# Mutating a nanobody against an Accumulibacter nucleotidyltransferase domain

The target, a nucleotidyltransferase domain-containing protein from Candidatus Accumulibacter: MFGHEQSRWDELLQVLRDTFQTNKDIHAAWYYGSVARGEDEPHSDLDIAVIAPDGRVDETVESVRQALREVEDRLYLSCSVVGLSPSDVARLSGGDDWWQNMARDAKILKGVGPEPYAAKLIRQSTKT

The starting binder, a nanobody: QVQLVESGGGLVQPGGSLRLSCVDSRSLLGSYVMNWYRQAPGKERELVAALPGRRSTYYADSVKGRFTISRDNAKNTVYLQMRDLKPEDTAVYYCNLGRGLFRDDGPWGQGTQVTVSS

The two are predicted to dock like this:
Amino acid sequence: MFGHEQSRWDELLQVLRDTFQTNKDIHAAWYYGSVARGEDEPHSDLDIAVIAPDGRVDETVESVRQALREVEDRLYLSCSVVGLSPSDVARLSGGDDWWQNMARDAKILKGVGPEPYAAKLIRQSTKT
Amino acid sequence: QVQLVESGGGLVQPGGSLRLSCVDSRSLLGSYVMNWYRQAPGKERELVAALPGRRSTYYADSVKGRFTISRDNAKNTVYLQMRDLKPEDTAVYYCNLGRGLFRDDGPWGQGTQVTVSS
């Protein structure tokens, strides 16, 4: 990736880091998929996972999408945002194929990576 | 007020195939998770398949290898191709424009009935 494409990805990733750093409802955030693997092609999406508290996932994802709209339009880039709660992560991390593929590729935007995050939740949920 | 509309259900014999459609007239950008849920009589609604990203898919264990979720952005349509259908797949199927996996909040439409029996 050279020239304008590299600059556009770098700018989008910086907007994401800035956006996530100031949002207290985002416990962790990752990007994954072809961009994270360095296998992106023209018109690839940036796949993003955002972790927010149970009951606040919808609001948090909408806030992220609103923050990204201008930069996506200006840079001609597209993000796919999926929100997960701690309960979703606990449910998926026990061997779900989608989780495993996402976690293998993930790069950190906020917090810790997918596997350390899931491990914390399992320890916390077993304490009741 | 525009909502997701499911279609393509019907009565089919075991081993048969159906393709469900869900028209999404609100979002053209693919930034939402597109989900298929199902609910059998007397059971809770369960997530069957999802598209968290354009090429990222989720499937429940009970349907892996038999169901395929896909999207046609030009038509604002999400499909659920169901193959090798079993009586256990009998349910009302709902699509949902979600912001995450395992969303169980409404509003829900009427859905489309799939009945697998001889």
């Amino acid at each position: 990736m050279f020239g304008h494409e590299q600059s556009r990805w770098d700018e989008l990733l910086q907007v994401l880091r800035d956006t996530f750093q100031t949002n207290k409802d985002i416990h962790a955030a990752w990007y994954y998929g072809s961009v994270a693997r360095g296998e992106d092609e023209p018109h690839s999406d940036l796949d993003i996972a955002v972790i927010a508290p149970d009951g606040r996932v919808d609001e948090t994802v909408e806030s992220v999408r609103q923050a990204l709209r201008e930069v996506e339009d200006r840079l001609y880039l597209s993000c796919s945002v999926v929100g997960l709660s701690p309960s979703d992560v606990a449910r998926l991390s026990g061997g779900d194929d989608w989780w495993q593929n996402m976690a293998r590729d993930a790069k950190i935007l906020k917090g810790v990576g997918p596997e350390p995050y899931a491990a914390k939740l399992i320890r916390q949920s077993t304490k009741t | 007020q525009v909502q997701l509309v499911e279609s393509g259900g019907g009565l089919v014999q075991p081993g048969g195939s159906l393709r469900l459609s869900c028209v999404d007239s609100r979002s053209l950008l693919g930034s939402y998770v597109m989900n298929w849920y199902r609910q059998a009589p007397g059971k809770e609604r369960e997530l069957v398949a999802a598209l968290p990203g354009r090429r990222s898919t989720y499937y429940a264990d009970s349907v892996k290898g038999r169901f395929t979720i896909s999207r046609d952005n030009a038509k604002n349509t999400v499909y659920l191709q169901m193959r090798d259908l079993k009586p256990e797949d009998t349910a009302v199927y709902y699509c949902n424009l979600g912001r995450g996996l395992f969303r169980d909040d409404g509003p829900w439409g009427q859905g489309t009935q799939v009945t697998v029996s001889s």

Residues are numbered sequentially along each chain, not by an antibody scheme. All structures and binding effects here are computed predictions, not measurements.

The site centres on a target strand, Ser80 to Leu84, whose Val82 and Leu84 form a hydrophobic patch with the helical residues Leu92 and Trp98. Around it the target is largely acidic (Asp45, Asp47, Asp58, Glu62, Asp88, Asp96, Asp97), with positive charge at Arg65, Arg69 and Arg91. The nanobody's CDR1 lies near target Arg65, its CDR2 covers Trp98, and its CDR3 runs across the strand from Glu62 to Leu92.

## Design 1

With glutamate in place of Ser31, predicted affinity for the target improves over the starting design. In CDR1, the serine offers a backbone hydrogen bond to target Arg65, whereas glutamate reaches Arg69 and forms a salt bridge. An acid plausibly suits this basic corner of the site. Glu31 is carried forward.

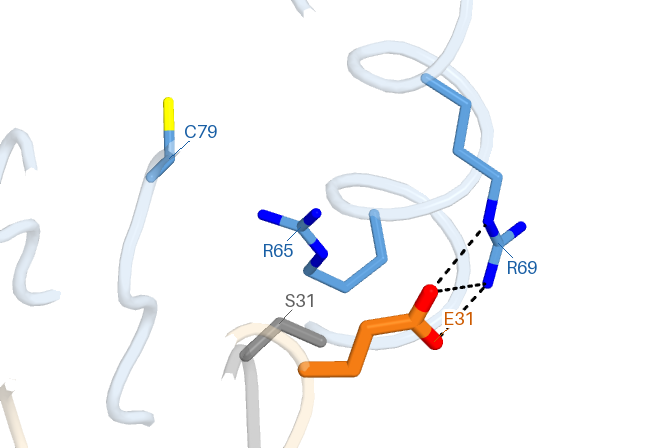
Glutamate (orange) in place of Ser31 (gray), with target Arg65, Arg69 and Cys79 in blue. These views use one predicted model apiece and draw its polar contacts as dashes; the text goes by what most predictions agree on, which may be fewer bonds.

## Design 2

With leucine in place of Val33, computed affinity comes out far behind the best design so far. This CDR1 valine rests on target Val82, and the mutant cannot be placed reliably on the target. A longer side chain may fit poorly while the binder's Pro52 leans on the same valine. Val33 stays.

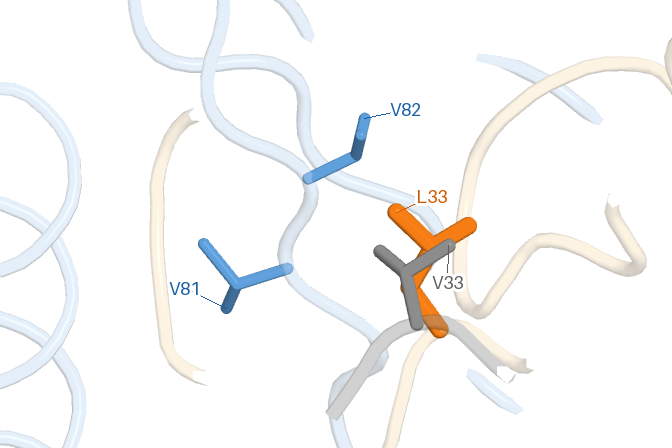
Leucine in place of Val33, overlaid on the earlier pose, with target Val81 and Val82.

## Design 3

Arginine in place of Gly30 and aspartate in place of Gly53 are together predicted to reduce affinity sharply. Gly30 in CDR1 has no lasting contact, while Gly53 in CDR2 grazes target Asp47 and Ser80. No trustworthy complex emerges. Repulsion between the new aspartate and Asp47 is plausible, but the arginine could also contribute. Neither is kept.

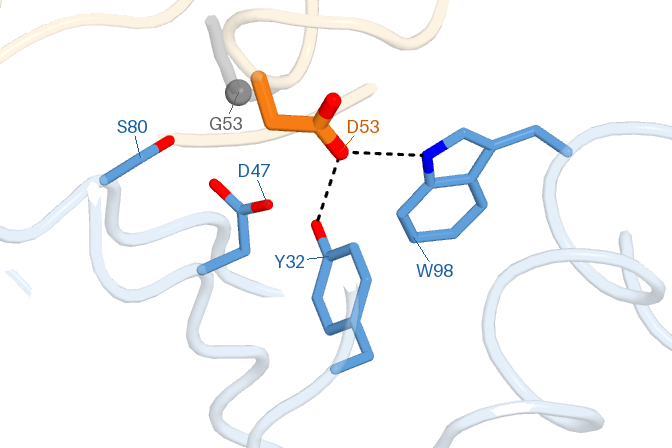
Aspartate in place of Gly53, with target Tyr32, Asp47, Ser80 and Trp98.

## Design 4

With glutamate in place of Pro52 and isoleucine in place of both Tyr59 and Phe102, modelled affinity worsens greatly. In CDR2, Pro52 lies against target Val82 and Trp98, and Tyr59 brushes Asp96. In CDR3, Phe102 covers target Asp88, Arg91 and Leu92. The mutant's pose is uncertain, so burying a charge and losing an aromatic ring are only candidate explanations. The mutations are dropped.

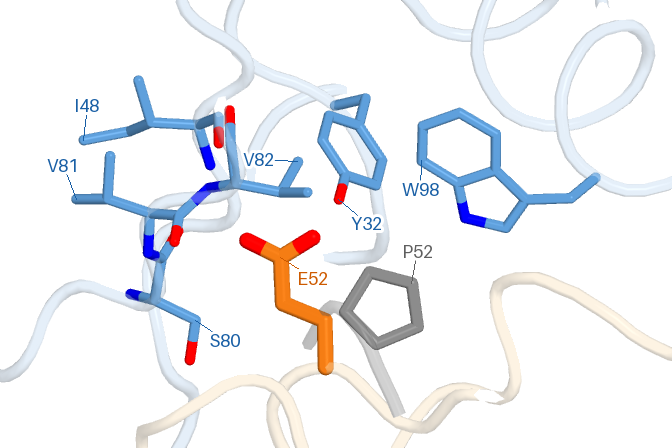
Glutamate in place of Pro52, overlaid on the earlier pose, with target Tyr32, Ser80, Val82 and Trp98.

## Design 5

With serine in place of Arg103, predicted affinity comes out ahead of the best design so far. The CDR3 arginine touches target Val57, hydrogen-bonds to Ser85 and pairs with Asp88. Serine trades all that for a hydrogen bond to Asp58, and binder Leu101 gains a backbone-to-backbone hydrogen bond with target Gly83. The smaller residue may let the loop settle against the strand, outweighing the lost salt bridge. Ser103 is kept.

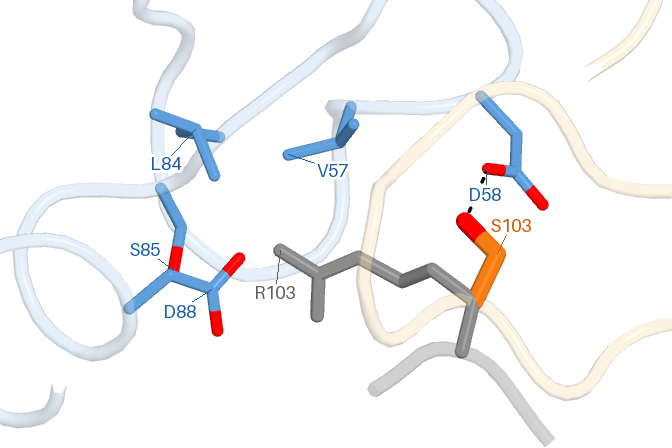
Serine in place of Arg103, with target Val57, Asp58, Ser85 and Asp88.

## Design 6

Serine in place of Gly53, phenylalanine in place of Leu101 and glutamate in place of Asp105 are predicted to weaken binding greatly. Ser53 now rests against target Asp47. In CDR3, Phe101 keeps leucine's contacts with target Leu84, Leu92 and Trp98 and adds Val82, but loses the backbone bond to Gly83. Glu105 leaves a negative charge beside target Asp58. The bulkier ring may lift the loop off the strand, though its effect is not isolated. None is adopted.

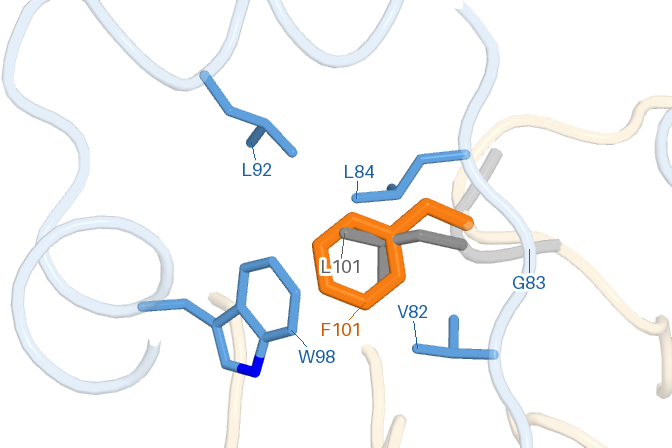
Phenylalanine in place of Leu101, with target Val82, Gly83, Leu84, Leu92 and Trp98.

## Design 7

With phenylalanine in place of both Ser56 and Asp105, and methionine in place of Phe102, expected affinity falls steeply. The mutations remove the CDR2 hydroxyl that bonds to target Trp98, the ring lying on Arg91 and Leu92, and the charge near Asp58. Any relief from repulsion seems outweighed, but there is no dependable pose to show how. The design is set aside.

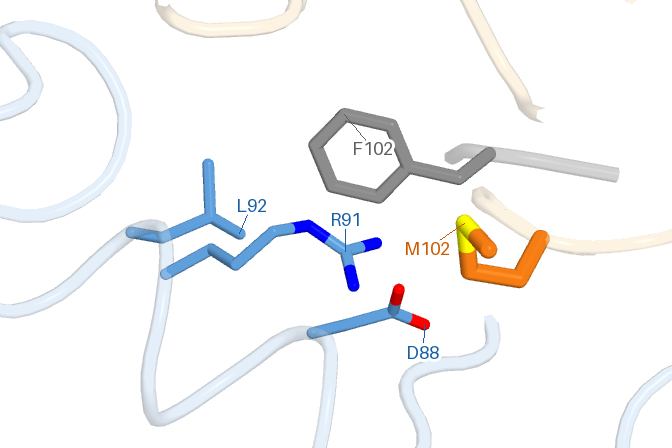
Methionine in place of Phe102, with target Asp88, Arg91 and Leu92.

## Design 8

With asparagine in place of the binder's Tyr32, isoleucine in place of Ser56 and glutamine in place of Phe102, computed affinity comes out far behind the best design so far. That CDR1 tyrosine has no persistent contact by now, so suspicion falls on losing serine's bond to target Trp98 and the ring's packing. The complex is too uncertain to settle it, and nothing is retained.

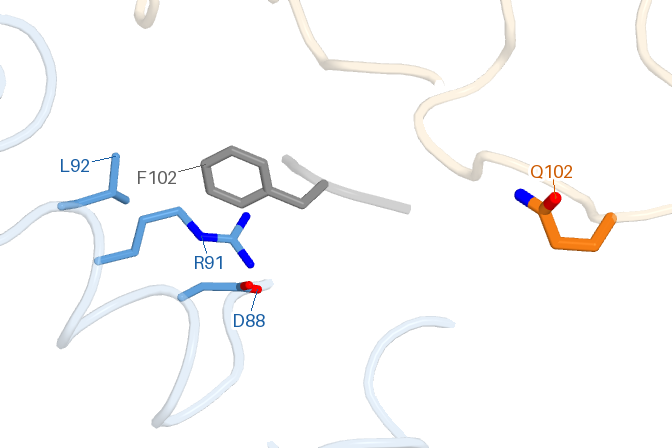
Glutamine in place of Phe102, overlaid on the earlier pose, with target Asp88, Arg91 and Leu92.

## Design 9

Leucine in place of Phe102 is predicted to be a strongly affinity-reducing change. This mutation alone leaves the binder without a reliable pose. Hydrophobicity is apparently not enough: a broad, flat ring may be needed to span target Leu92 and the side-chain stems of Asp88 and Arg91. Phe102 stays.

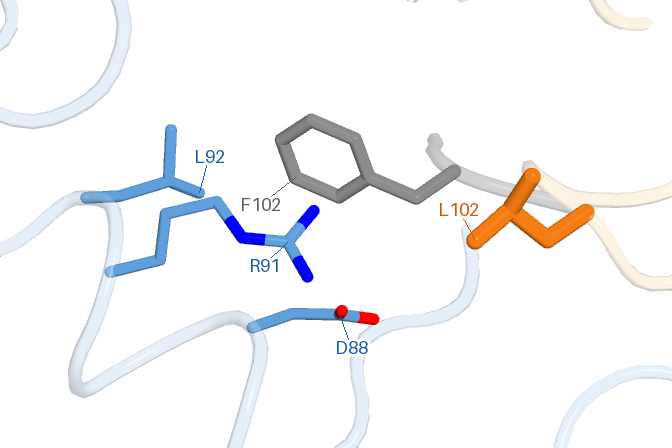
Leucine in place of Phe102, overlaid on the earlier pose, with target Asp88, Arg91 and Leu92.

## Design 10

With serine in place of Gly53 and asparagine in place of Asp105, predicted affinity improves. Serine makes fuller contact with target Asp47 than glycine does, and asparagine turns a like-charge encounter with target Asp58 into a hydrogen bond. Either could supply the gain, and both are carried forward. Since design 6 also has Ser53, its loss more likely involves Phe101 or Glu105.

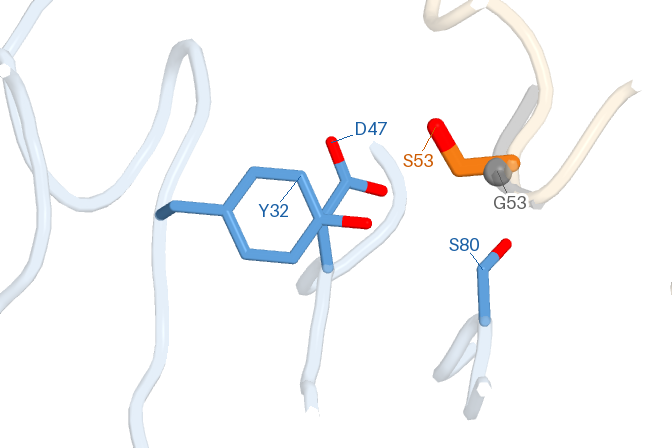
Serine in place of Gly53, with target Tyr32, Asp47 and Ser80.

## Design 11

With proline in place of Ser56, modelled affinity comes out far behind the best design so far. Proline lacks the hydroxyl that bonds to target Trp98 and also restricts the CDR2 backbone. Either could explain why no convincing complex forms. The serine remains.

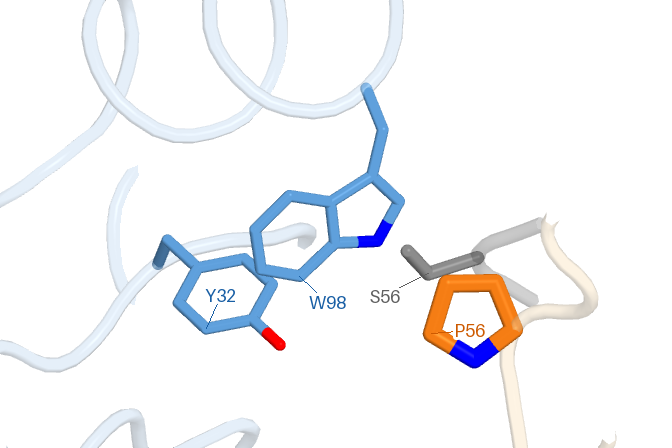
Proline in place of Ser56, with target Tyr32 and Trp98.

## Design 12

Leucine in place of both Val33 and Pro52, with aspartate in place of Ser56, is predicted to be roughly affinity-neutral. Both leucines keep their predecessors' packing partners, and Leu52 adds a backbone hydrogen bond to target Ser80. Asp56 bonds to target Tyr32 as well as Trp98, but sits near the negative Asp47. Meanwhile, packing against target Asp47, Leu92 and Asp96 thins, and binder Asp61 approaches Asp96, so gains and losses may cancel. Leu33 is tolerated here, unlike in design 2, suggesting that its neighbours matter. The best design so far stands.

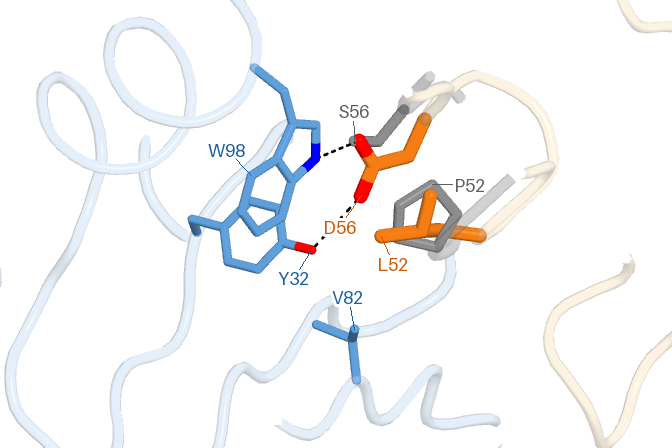
Leucine in place of Pro52 and aspartate in place of Ser56, with target Tyr32, Val82 and Trp98.

## Design 13

With lysine in place of Ser103, expected affinity worsens greatly. The hydroxyl that bonds to target Asp58 is gone, and the binder's placement becomes unreliable. Together with design 5, this suggests that long, basic side chains fit poorly here despite the nearby acids. Ser103 stays.

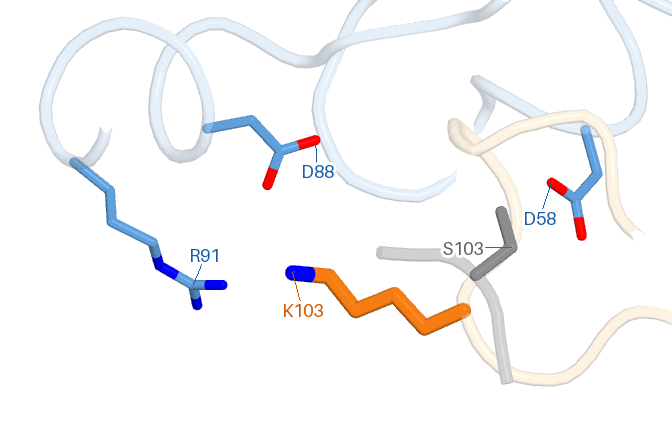
Lysine in place of Ser103, overlaid on the earlier pose, with target Asp58, Asp88 and Arg91.

## Design 14

With leucine in place of Pro52, aspartate in place of Ser56 and serine in place of Gly98, predicted affinity comes out ahead of the best design so far. Leu52 takes over proline's seat on target Val82 and Trp98. Asp56 keeps the bond to Trp98 and adds packing and a hydrogen bond with target Tyr32, perhaps offsetting its closeness to Asp47 and some lost packing on Asp47 and Leu92. Binder position 98, in CDR3, has no stable contact before or after. The advantage over design 12 could come from keeping Val33 or from an indirect effect of Ser98. All three mutations are carried forward.

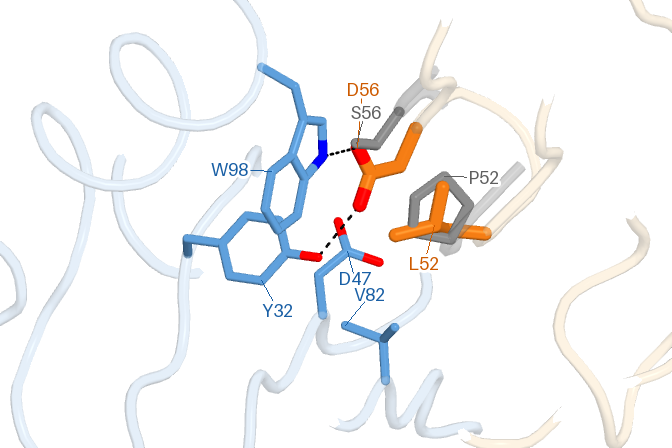
Leucine in place of Pro52 and aspartate in place of Ser56, with target Tyr32, Asp47, Val82 and Trp98.

## Design 15

Serine in place of Phe102 is predicted to reduce affinity. It only skims target Asp88 and Arg91 and no longer reaches Leu92. Binder Gly100 and Leu101 lose their backbone bonds to target Asp58 and Gly83, although new ones link Leu101 to target Arg91 and Leu52 to target Ser80. The ring thus seems to position CDR3 as well as cover surface, and it is retained.

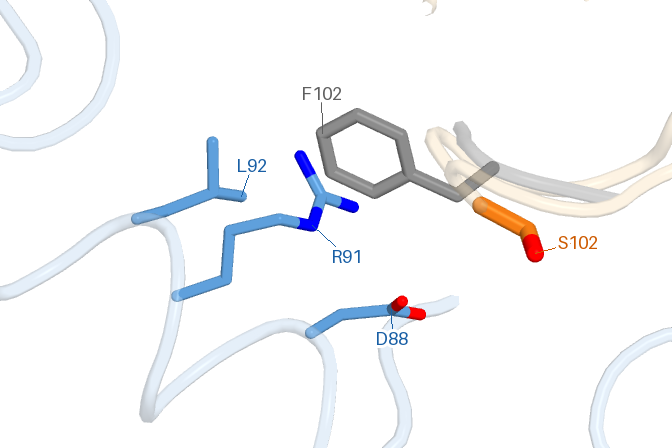
Serine in place of Phe102, with target Asp88, Arg91 and Leu92.

## Design 16

With threonine in place of Val33 and lysine in place of Arg99, computed affinity worsens. Threonine, shaped like valine but more polar, hardly meets target Val82. In CDR3, lysine preserves the backbone bond to target Gly83 and the packing on Asp58 and Val61, but loses arginine's salt bridge to Glu62 and its contact with Arg65. Either mutation could be responsible, and neither is kept.

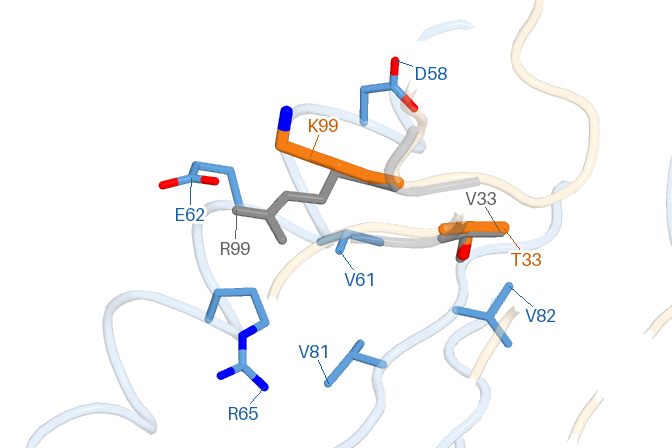
Lysine in place of Arg99 and threonine in place of Val33, with target Asp58, Val61, Glu62, Arg65 and Val82.

## Design 17

With aspartate in place of Glu31, leucine in place of Asp56 and asparagine in place of Ser103, predicted affinity comes out far behind the best design so far. Glu31 by now pairs with target Arg65 and Arg69, while the shorter aspartate reaches only Arg65. Leu56 touches target Tyr32 but cannot hydrogen-bond to it or to Trp98. Asn103 still bonds to target Asp58, yet binder Gly100 and Asn105 no longer do. These polar losses probably add up, and the design is dropped.

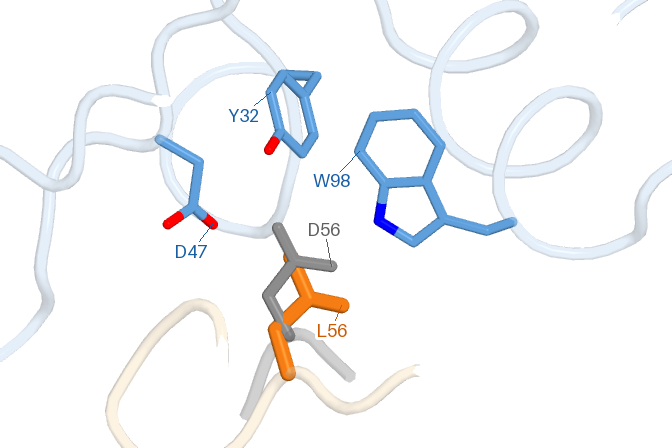
Leucine in place of Asp56, with target Tyr32, Asp47 and Trp98.

## What this target wants from a binder

Design 14 is the best overall, with a confidently modelled interface and far better predicted binding than the start. Its accumulated mutations give it Glu31, Leu52, Ser53, Asp56, Ser98, Ser103 and Asn105.

Its sequence: QVQLVESGGGLVQPGGSLRLSCVDSRSLLGEYVMNWYRQAPGKERELVAALLSRRDTYYADSVKGRFTISRDNAKNTVYLQMRDLKPEDTAVYYCNLSRGLFSDNGPWGQGTQVTVSS

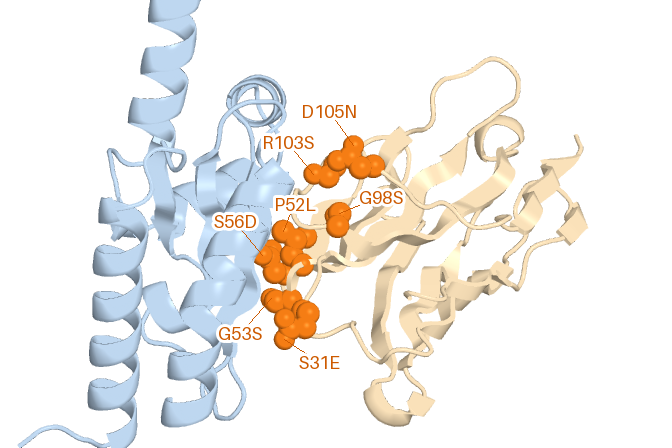
The final complex, with the target pale blue, the binder pale orange and the mutated side chains as orange spheres.

The predictions favor a closely fitted hydrophobic centre: binder Val33 on target Val82, Leu52 on Val82 and Trp98, Tyr58 on Trp98, and Leu101 on Leu84 and Trp98. The clearest preference is for the binder's Phe102 ring over target Asp88, Arg91 and Leu92. CDR3 holds target Gly83 through the backbones of Arg99 and Leu101, with the arginine also pairing with Glu62.

Around that centre, they favor an acid at binder position 31 long enough to reach target Arg65 and Arg69, and a small hydrogen-bonding residue at 56 facing target Tyr32 and Trp98. Neutral polar residues suit binder position 53, beside target Asp47, and positions 103 and 105, beside Asp58. Framework Lys64 keeps its salt bridge to target Asp97. The choices at binder positions 52, 53, 56, 98 and 105 improve predicted binding in combinations, so their separate worth is unknown.

The predictions argue against giving up the binder's ring at 102, placing proline at 56, or putting a long basic residue at 103. Less certainly, they discourage acids at 52, 53 and 105, hydrophobic residues at 56, and extra bulk at 101 or, depending on its neighbours, at 33.